Interviewer: The target is endoribonuclease L-PSP, with this sequence: MPQLRHVSTLADADYAYVTTVEPSTRLVFTAGACPLDANGRTVAPGDHAAQARQVMANLETALAAAGARLTDVAKTTVYVASAHQSDLVTVWQVVRDTFDDHDPPSTLLGVAVLGYPDQLVEVEAVAAVAAA

The starting nanobody, numbered sequentially along its chain, is: QVQLVESGGGLVQAGGSLRLSCAASGFTLSSAATHWYRQAPGKEREWVAAIYKRNGRIHYADSVKGRFTISRDNAKNTVYLQMNSLKPEDTAVYYCNVRLRDPDGWTNSYWGQGTQVTVSS

Co-folded model of the target and the binder:
Amino acid sequence: MPQLRHVSTLADADYAYVTTVEPSTRLVFTAGACPLDANGRTVAPGDHAAQARQVMANLETALAAAGARLTDVAKTTVYVASAHQSDLVTVWQVVRDTFDDHDPPSTLLGVAVLGYPDQLVEVEAVAAVAAA
Amino acid sequence: QVQLVESGGGLVQAGGSLRLSCAASGFTLSSAATHWYRQAPGKEREWVAAIYKRNGRIHYADSVKGRFTISRDNAKNTVYLQMNSLKPEDTAVYYCNVRLRDPDGWTNSYWGQGTQVTVSS
């Protein structure tokens, strides 16, 4: 299980600055979860929040296939197709609500475009699970 | 002095019901997500259900959906797991778990001692 650290000599944030993992863990690396439905189509064109919700659901499904849960996540990177910081905040709120009180280190980025048509959100994760 | 104490386990026939309690002291339960886990003999601990800190959202493992219900009583600082339609496969020690930030910034896991549930066929 990843151990999260907030650092009191840095600015207060709603994410930990550091994660450490024990050498005996199994690391899980996900592809960036995309806001695709079961038919591979991007949901909710133009809607950052709805896409973020689908991305987080798809991320959870991918993690579960590797025996990991959201509380096993050690780090995320959040990509948002937008030039507007308010869209980043919208997506961040969905990500934070999904993780609840688990607040791993995260990088939040605005990007010009993402890989699928109409795609506005992508989230990738590293998780650590106790080895069998 | 964070403490979690599970209770309500016992022996029950298949198809029966039990209600587990997780009583917390030393912190306010609504300030953290509460998780239920179980561990059968010779198996790894598996996640069962959670009630989240934010908005009180509730999640279940697929194996228990429709049969188990998690709830929280903030006045009693207690989380419950109502288990209906019990199966022999539900036999396990049940644990509750929270994760809390200490003053040095580390997030620590806290577990109760567990309560045994045995479902006879």

Designer: All structures and effects on binding here are a model's predictions, and none has been measured.

Interviewer: What happens with the binder's serine 31 to leucine and arginine 99 to lysine?

Designer: The mutant ranks far worse than the starting design, which remains the incumbent. Ser31 in CDR1 has no lasting target contact, while Arg99 in CDR3 rests against the target's Met1 and Thr71. The mutant cannot be placed reliably, and the two mutations' effects can't be separated.

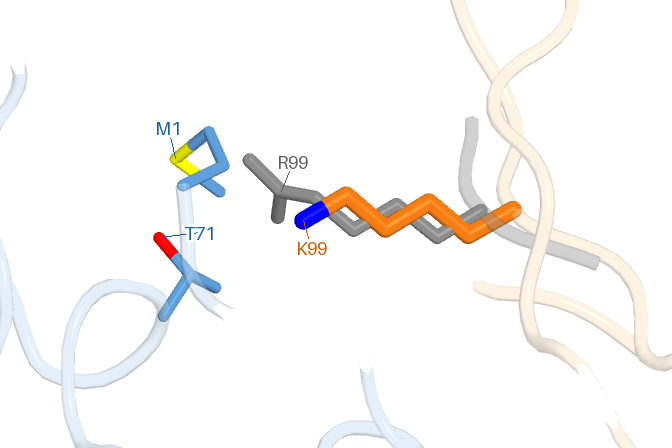
Arginine 99 to lysine near the target's Met1 and Thr71, with the old side chain gray, the new one orange and target residues blue. These views use one predicted model apiece and draw its polar contacts as dashes; the text goes by what most predictions agree on, which may be fewer bonds.

Interviewer: And alanine 32 to glutamate, in CDR1?

Designer: The modelled interface improves, making this the incumbent. Ala32 grazes the target's Asp101, and Glu32 has no stable contact, so the benefit seems indirect. The binder's His35 gains a hydrogen bond to Asp101, and its Arg54 a salt bridge to the target's Asp14. Ala33 trades its backbone hydrogen bond to Asp101 for packing, while Trp47 and Arg99 lose contact with the target's Arg69 and Thr71, respectively.

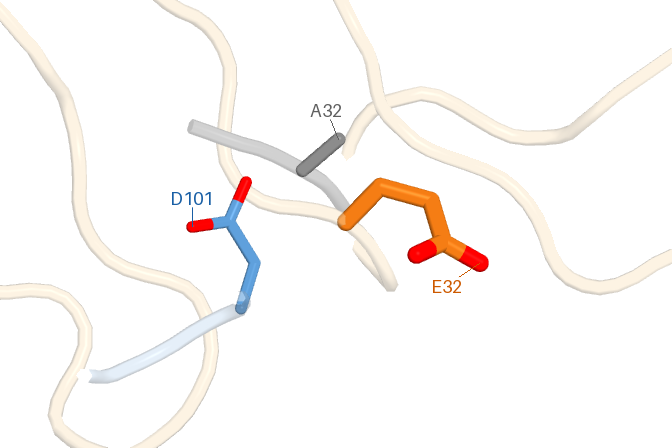
Alanine 32 to glutamate, shown with the target's Asp101.

Interviewer: What about tyrosine 52 to methionine with threonine 107 to valine?

Designer: That scores above the incumbent, and both mutations carry forward. In CDR2, Met52 lies against the target's Asp100, as tyrosine did. In CDR3, Val107 keeps the backbone hydrogen bond to the target's Leu4 and adds packing against it. Replacing a hydroxyl with a methyl plausibly suits that greasy neighbour, though either mutation could be responsible.

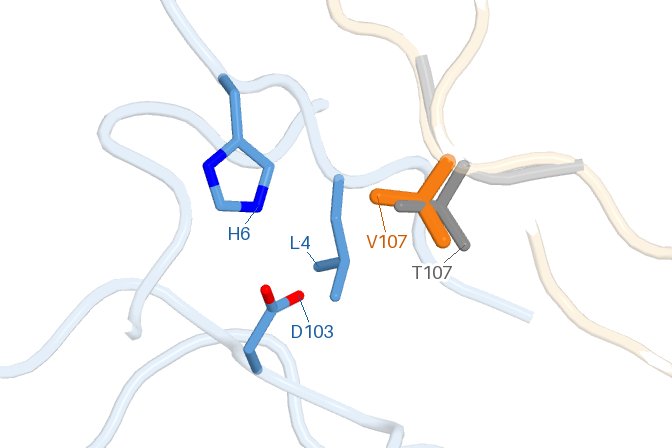
Threonine 107 to valine beside the target's Leu4, His6 and Asp103.

Interviewer: Serine 109 to aspartate, in CDR3?

Designer: Predicted affinity is essentially unchanged, so the incumbent stays. Ser109 has no persistent contact, and aspartate only brushes the target's Met1, probably too peripheral a contact to matter.

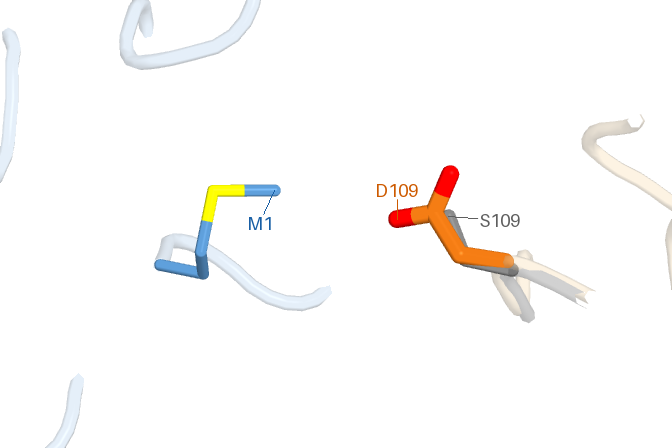
Serine 109 to aspartate near the target's Met1.

Interviewer: How do glycine 105 to glutamate and tryptophan 106 to arginine fare in that loop?

Designer: The modelled interface deteriorates sharply, and both are dropped. Glu105 keeps glycine's backbone hydrogen bond to the target's His6, contacts His6, Val7 and Ser8, and hydrogen-bonds to Ser8. But where Trp106 covers the target's Gln3, Leu4 and Arg5, arginine loses Leu4 and brings positive charge close to Arg5. The binder's Asp104 also loses its backbone bond to Arg5. Repulsion and lost packing may outweigh the new contacts, although the glutamate could itself be costly.

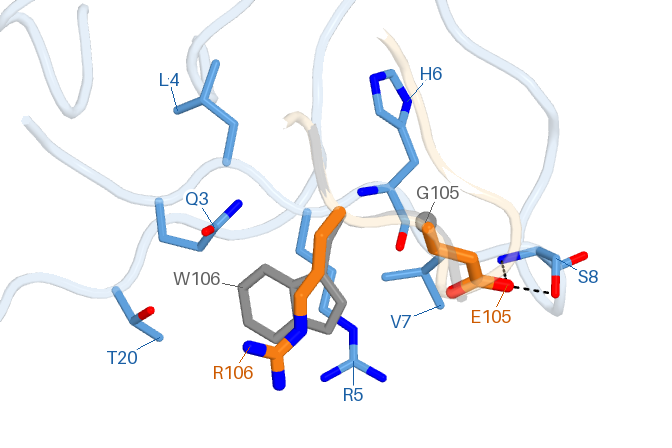
Glycine 105 to glutamate and tryptophan 106 to arginine along the target's Gln3 to Ser8, with Thr20.

Interviewer: Suppose we take histidine 35 to arginine and valine 107 to alanine?

Designer: The pair ranks worse, so the incumbent holds. In CDR1, Arg35 replaces histidine's hydrogen bond to the target's Asp101 with a salt bridge. Ala107 retains the backbone bond to the target's Leu4 but loses the packing. That fits a need for some nonpolar bulk at 107, though the longer arginine may also be an awkward fit.

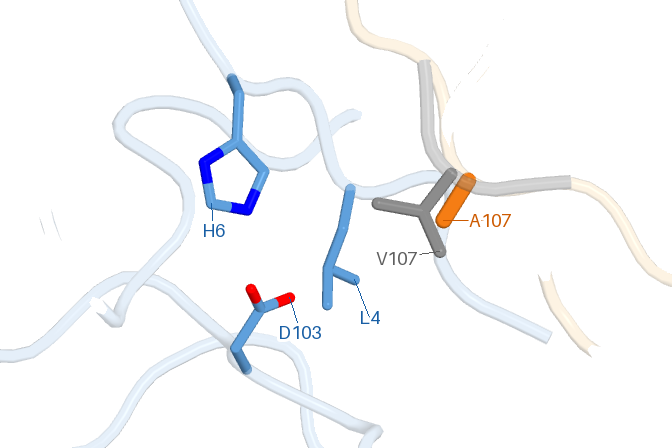
Valine 107 to alanine beside the target's Leu4, His6 and Asp103.

Interviewer: What does arginine 99 to tyrosine do alone?

Designer: It scores far below the incumbent and is discarded. Arg99 at this stage hydrogen-bonds to the target's His102, and with tyrosine no dependable binding arrangement emerges. A rigid, neutral ring may be a poor substitute for a flexible positive side chain near this acidic target loop.

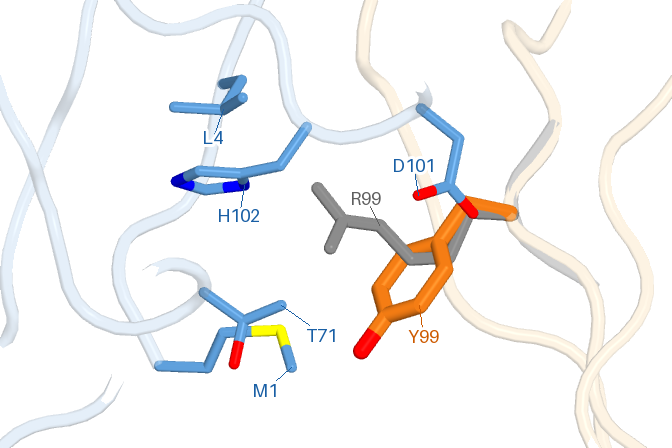
Arginine 99 to tyrosine, overlaid on the earlier design's pose, with the target's Met1, Leu4, Thr71, Asp101 and His102.

Interviewer: And lysine 53 to arginine, in CDR2?

Designer: Predicted affinity is lower, so lysine stays. Both residues hydrogen-bond through their backbone to the target's Asp100 and lie against its Asp101. Charge and contacts are preserved, leaving the decline unexplained.

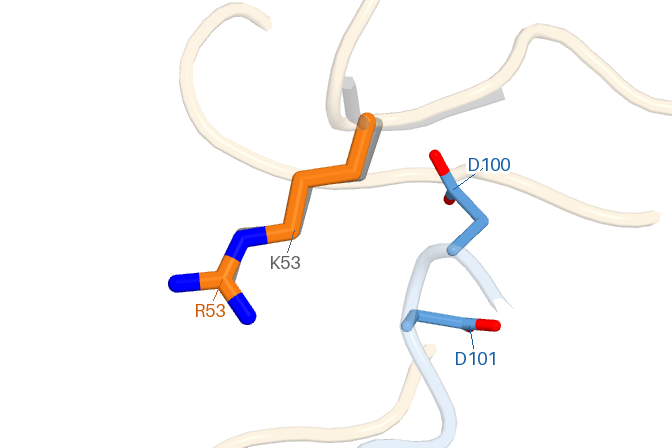
Lysine 53 to arginine beside the target's Asp100 and Asp101.

Interviewer: Consider methionine 52 to histidine, arginine 54 to tyrosine, arginine 101 to lysine and tryptophan 106 to methionine.

Designer: That mutant ranks far worse and is set aside. In the incumbent, Met52 touches the target's Asp100, and Arg54 forms salt bridges with its Asp14 and Asp97. The binder's Arg101 hydrogen-bonds to the target's His6 and pairs with its Asp12, while Trp106 covers the strand from Gln3 to Arg5. The mutant's position is uncertain. Losing Arg54's charge and the broad tryptophan ring could both hurt, but neither is isolated.

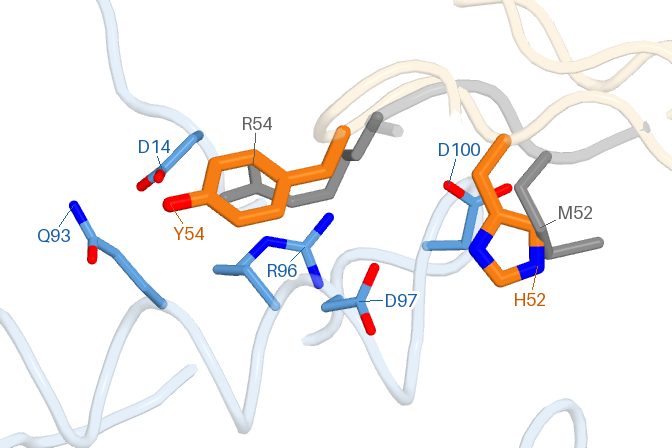
Arginine 54 to tyrosine and methionine 52 to histidine, with the target's Asp14, Gln93, Arg96, Asp97 and Asp100.

Interviewer: How about lysine 53 to alanine with valine 107 to isoleucine?

Designer: Predicted affinity is much lower, and neither is kept. The model finds no convincing placement. Alanine removes the long, positive side chain beside the target's Asp101, while isoleucine adds bulk where valine meets its Leu4. Lost charge complementarity or crowding could be the cause.

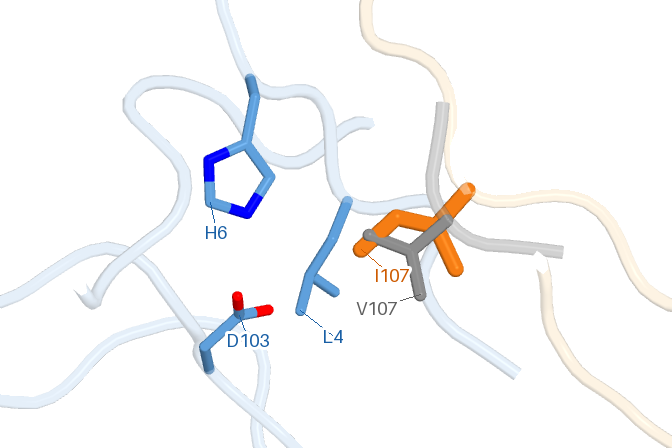
Valine 107 to isoleucine beside the target's Leu4, His6 and Asp103.

Interviewer: What comes of glycine 105 to tyrosine?

Designer: The modelled interface deteriorates badly, so glycine remains. Gly105 bonds backbone to backbone with the target's His6, whereas the tyrosine mutant has no trustworthy pose. Glycine allows close approach and unusual backbone angles, either of which this loop may need.

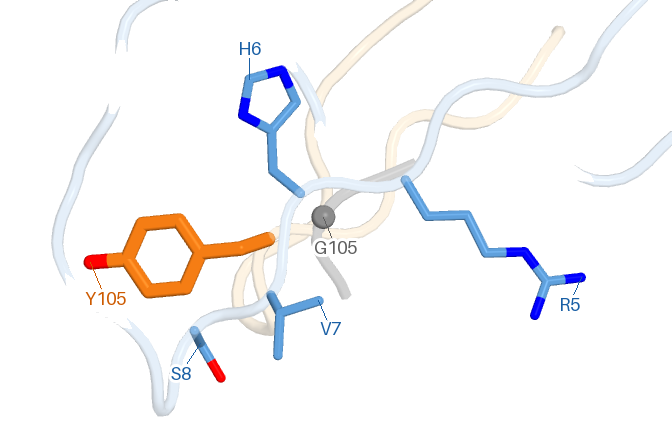
Glycine 105 to tyrosine near the target's Arg5, His6, Val7 and Ser8.

Interviewer: And glycine 105 to leucine?

Designer: It too scores far below the incumbent and is rejected. The pairing with the target's His6 can no longer be modelled reliably, so the difficulty extends beyond aromatic rings. Glutamate kept that bond in its poorly ranked double mutant, which suggests a side chain can fit here, though perhaps at a price.

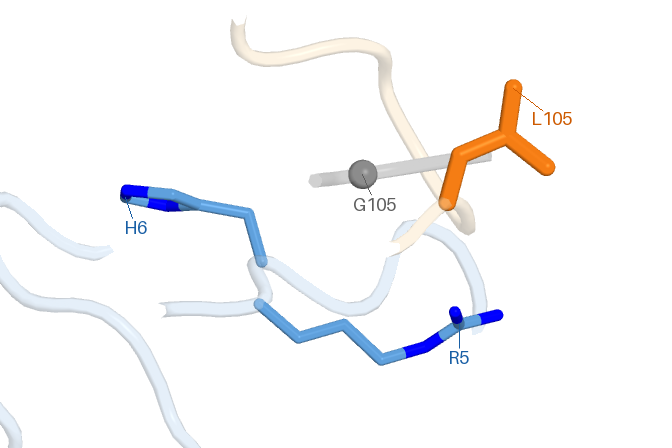
Glycine 105 to leucine beside the target's Arg5 and His6.

Interviewer: Within CDR3, what about arginine 99 to glycine, tryptophan 106 to valine, valine 107 to tyrosine and serine 109 to glycine?

Designer: The combination ranks far worse, leaving the incumbent in place. It removes the side chain that bonds to the target's His102, shrinks the cover over its Gln3 to Arg5, and puts a large ring by its Leu4. Ser109 has little contact to lose, but new glycines could loosen the loop. With the complex poorly defined, I can't apportion the loss.

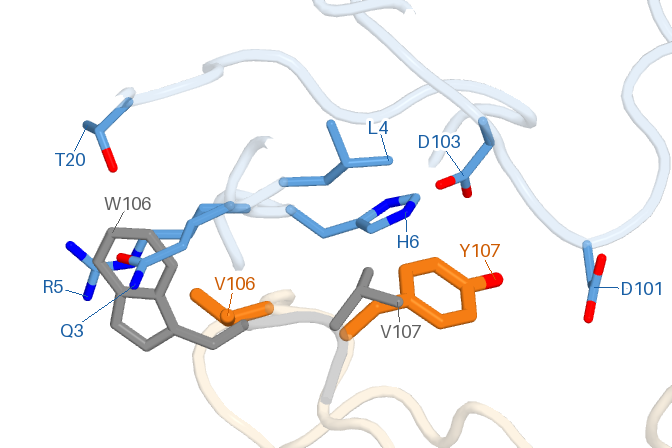
Valine 107 to tyrosine and tryptophan 106 to valine, overlaid on the earlier pose, with the target's Gln3 to His6, Thr20, Asp101 and Asp103.

Interviewer: Arginine 54 to tryptophan, together with arginine 99 to serine?

Designer: Predicted affinity is far lower, so both arginines stay. No clear binding mode is found. Tryptophan would remove Arg54's like-charge encounter with the target's Arg96, but it cannot form the salt bridges to Asp14 and Asp97. Serine is probably too short to reach the target's His102. Both remove positive charge near an acidic surface, a plausible cost.

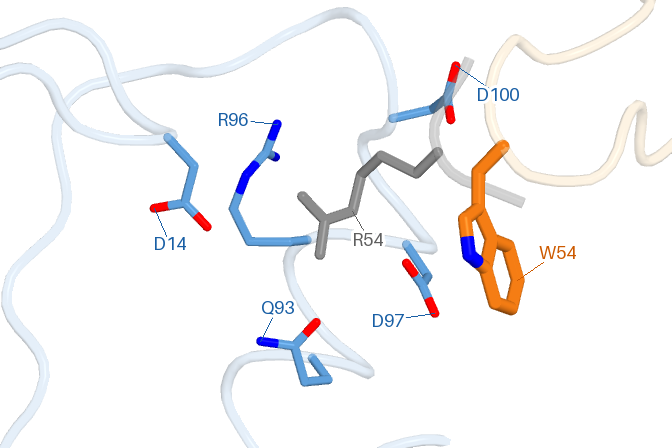
Arginine 54 to tryptophan, overlaid on the earlier pose, with the target's Asp14, Gln93, Arg96, Asp97 and Asp100.

Interviewer: What of methionine 52 to tyrosine, asparagine 55 to arginine, leucine 100 to isoleucine and valine 107 to threonine?

Designer: This scores far below the incumbent, and none carries forward. The mutant has no settled placement. It undoes the earlier favourable pair beside the target's Asp100 and Leu4, but Tyr52 and Thr107 previously allowed a defined pose, so the other mutations may contribute. The binder's Asn55 only skims the target's Asp97 and Asp100, and its Leu100 has no regular contact, so contacts explain little.

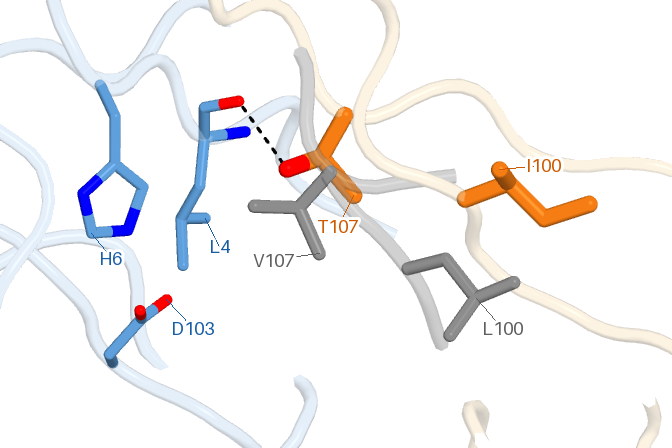
Valine 107 to threonine and leucine 100 to isoleucine, with the target's Leu4, His6 and Asp103.

Interviewer: And threonine 28 to serine, serine 31 to leucine, arginine 99 to lysine and serine 109 to aspartate?

Designer: The modelled interface improves, and this becomes the incumbent with all four mutations. CDR1 positions 28 and 31 make no sustained contact before or after. Lys99 exchanges arginine's hydrogen bond to the target's His102 for packing against its Asp101, where positive charge should suit. Asp109, neutral in effect alone, just reaches the target's Met1. No single mutation can take the credit. Leu31 and Lys99 together fared very poorly in the starting design, so their effect evidently depends on the surrounding sequence.

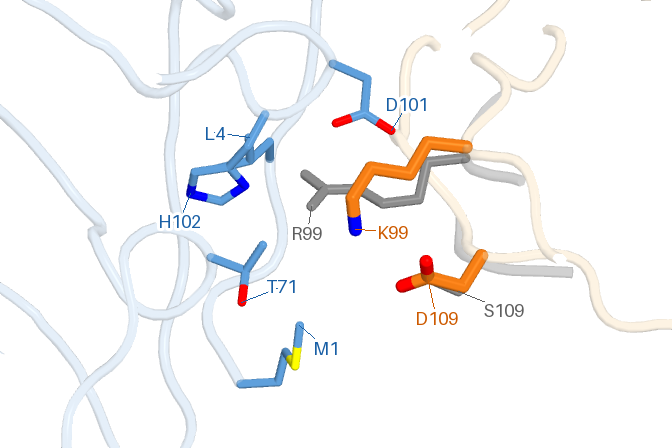
Arginine 99 to lysine and serine 109 to aspartate, with the target's Met1, Leu4, Thr71, Asp101 and His102.

Interviewer: From there, arginine 54 to lysine, lysine 99 to arginine, aspartate 104 to leucine and aspartate 109 to tyrosine?

Designer: The mutant ranks far worse, and the incumbent stands. Its docking is too uncertain to assign contacts. Lys54 keeps the charge but may not span the target's Asp14 and Asp97 as arginine does. Leu104 removes a negative charge from a residue whose backbone bonds to the target's Arg5. The other mutations alter the residues by the target's Asp101 and Met1, and any of the four might contribute.

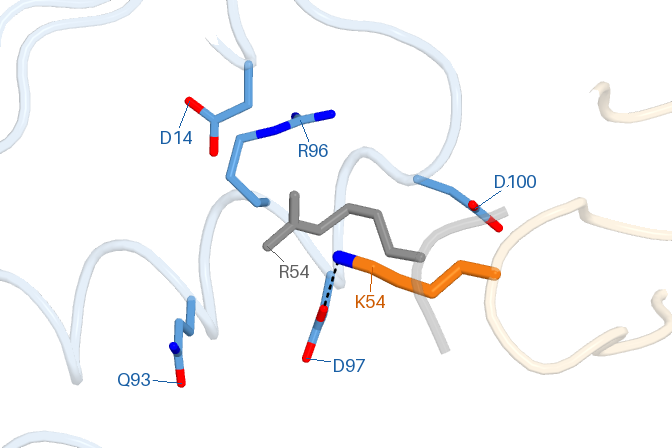
Arginine 54 to lysine among the target's Asp14, Gln93, Arg96, Asp97 and Asp100.

Interviewer: What about glycine 105 to phenylalanine?

Designer: Predicted affinity is much lower, and glycine is retained. As with tyrosine and leucine, the model cannot seat the binder with any certainty. A bulky side chain probably disturbs the backbone pairing with the target's His6.

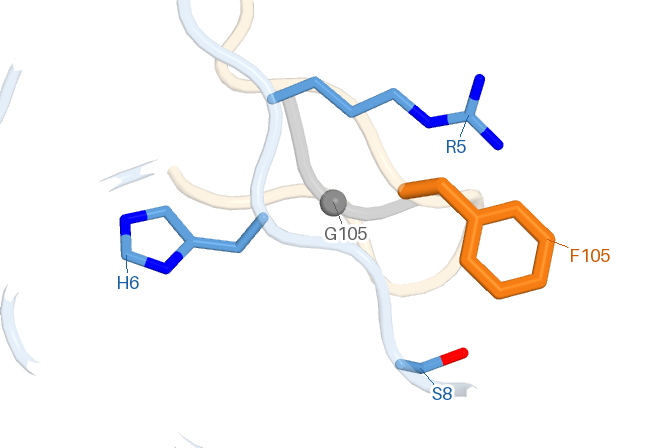
Glycine 105 to phenylalanine near the target's Arg5, His6 and Ser8.

Interviewer: Which design comes out best overall?

Designer: The one carrying Ser28, Leu31, Glu32, Met52, Lys99, Val107 and Asp109. It ranks far better than the start, although its predicted interface is only moderately confident.

Its sequence is: QVQLVESGGGLVQAGGSLRLSCAASGFSLSLEATHWYRQAPGKEREWVAAIMKRNGRIHYADSVKGRFTISRDNAKNTVYLQMNSLKPEDTAVYYCNVKLRDPDGWVNDYWGQGTQVTVSS

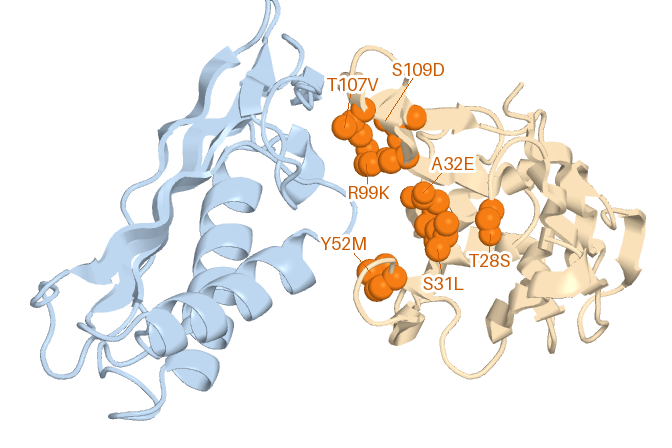
The final complex, with the target pale blue, the binder pale orange and side chains that differ from the start as orange spheres.

Interviewer: So what does this target want from a binder?

Designer: The predictions favor gripping two regions. Along the target's Gln3 to His6, CDR3 makes backbone hydrogen bonds through Asp104, Gly105 and Val107. The preference there is for glycine at 105, a broad aromatic at 106 and a compact nonpolar side chain at 107, with the binder's Arg101 reaching the target's His6 and Asp12.

The other region is acidic. The binder's Arg54 bridges the target's Asp14 and Asp97, and Met52 rests against its Asp100. Ala33, His35, Lys53 and Lys99 gather around the target's Asp101. Lysine is favored over arginine at 53, while the choice between them at 99 seems to depend on context. Glu32 appears to help indirectly.

The predictions argue against bulk at 105 and tyrosine at 99. Less firmly, since these mutations came in combination, they disfavor positive charge facing the target's Arg5, replacing Arg54 or Trp106, and shrinking or enlarging Val107.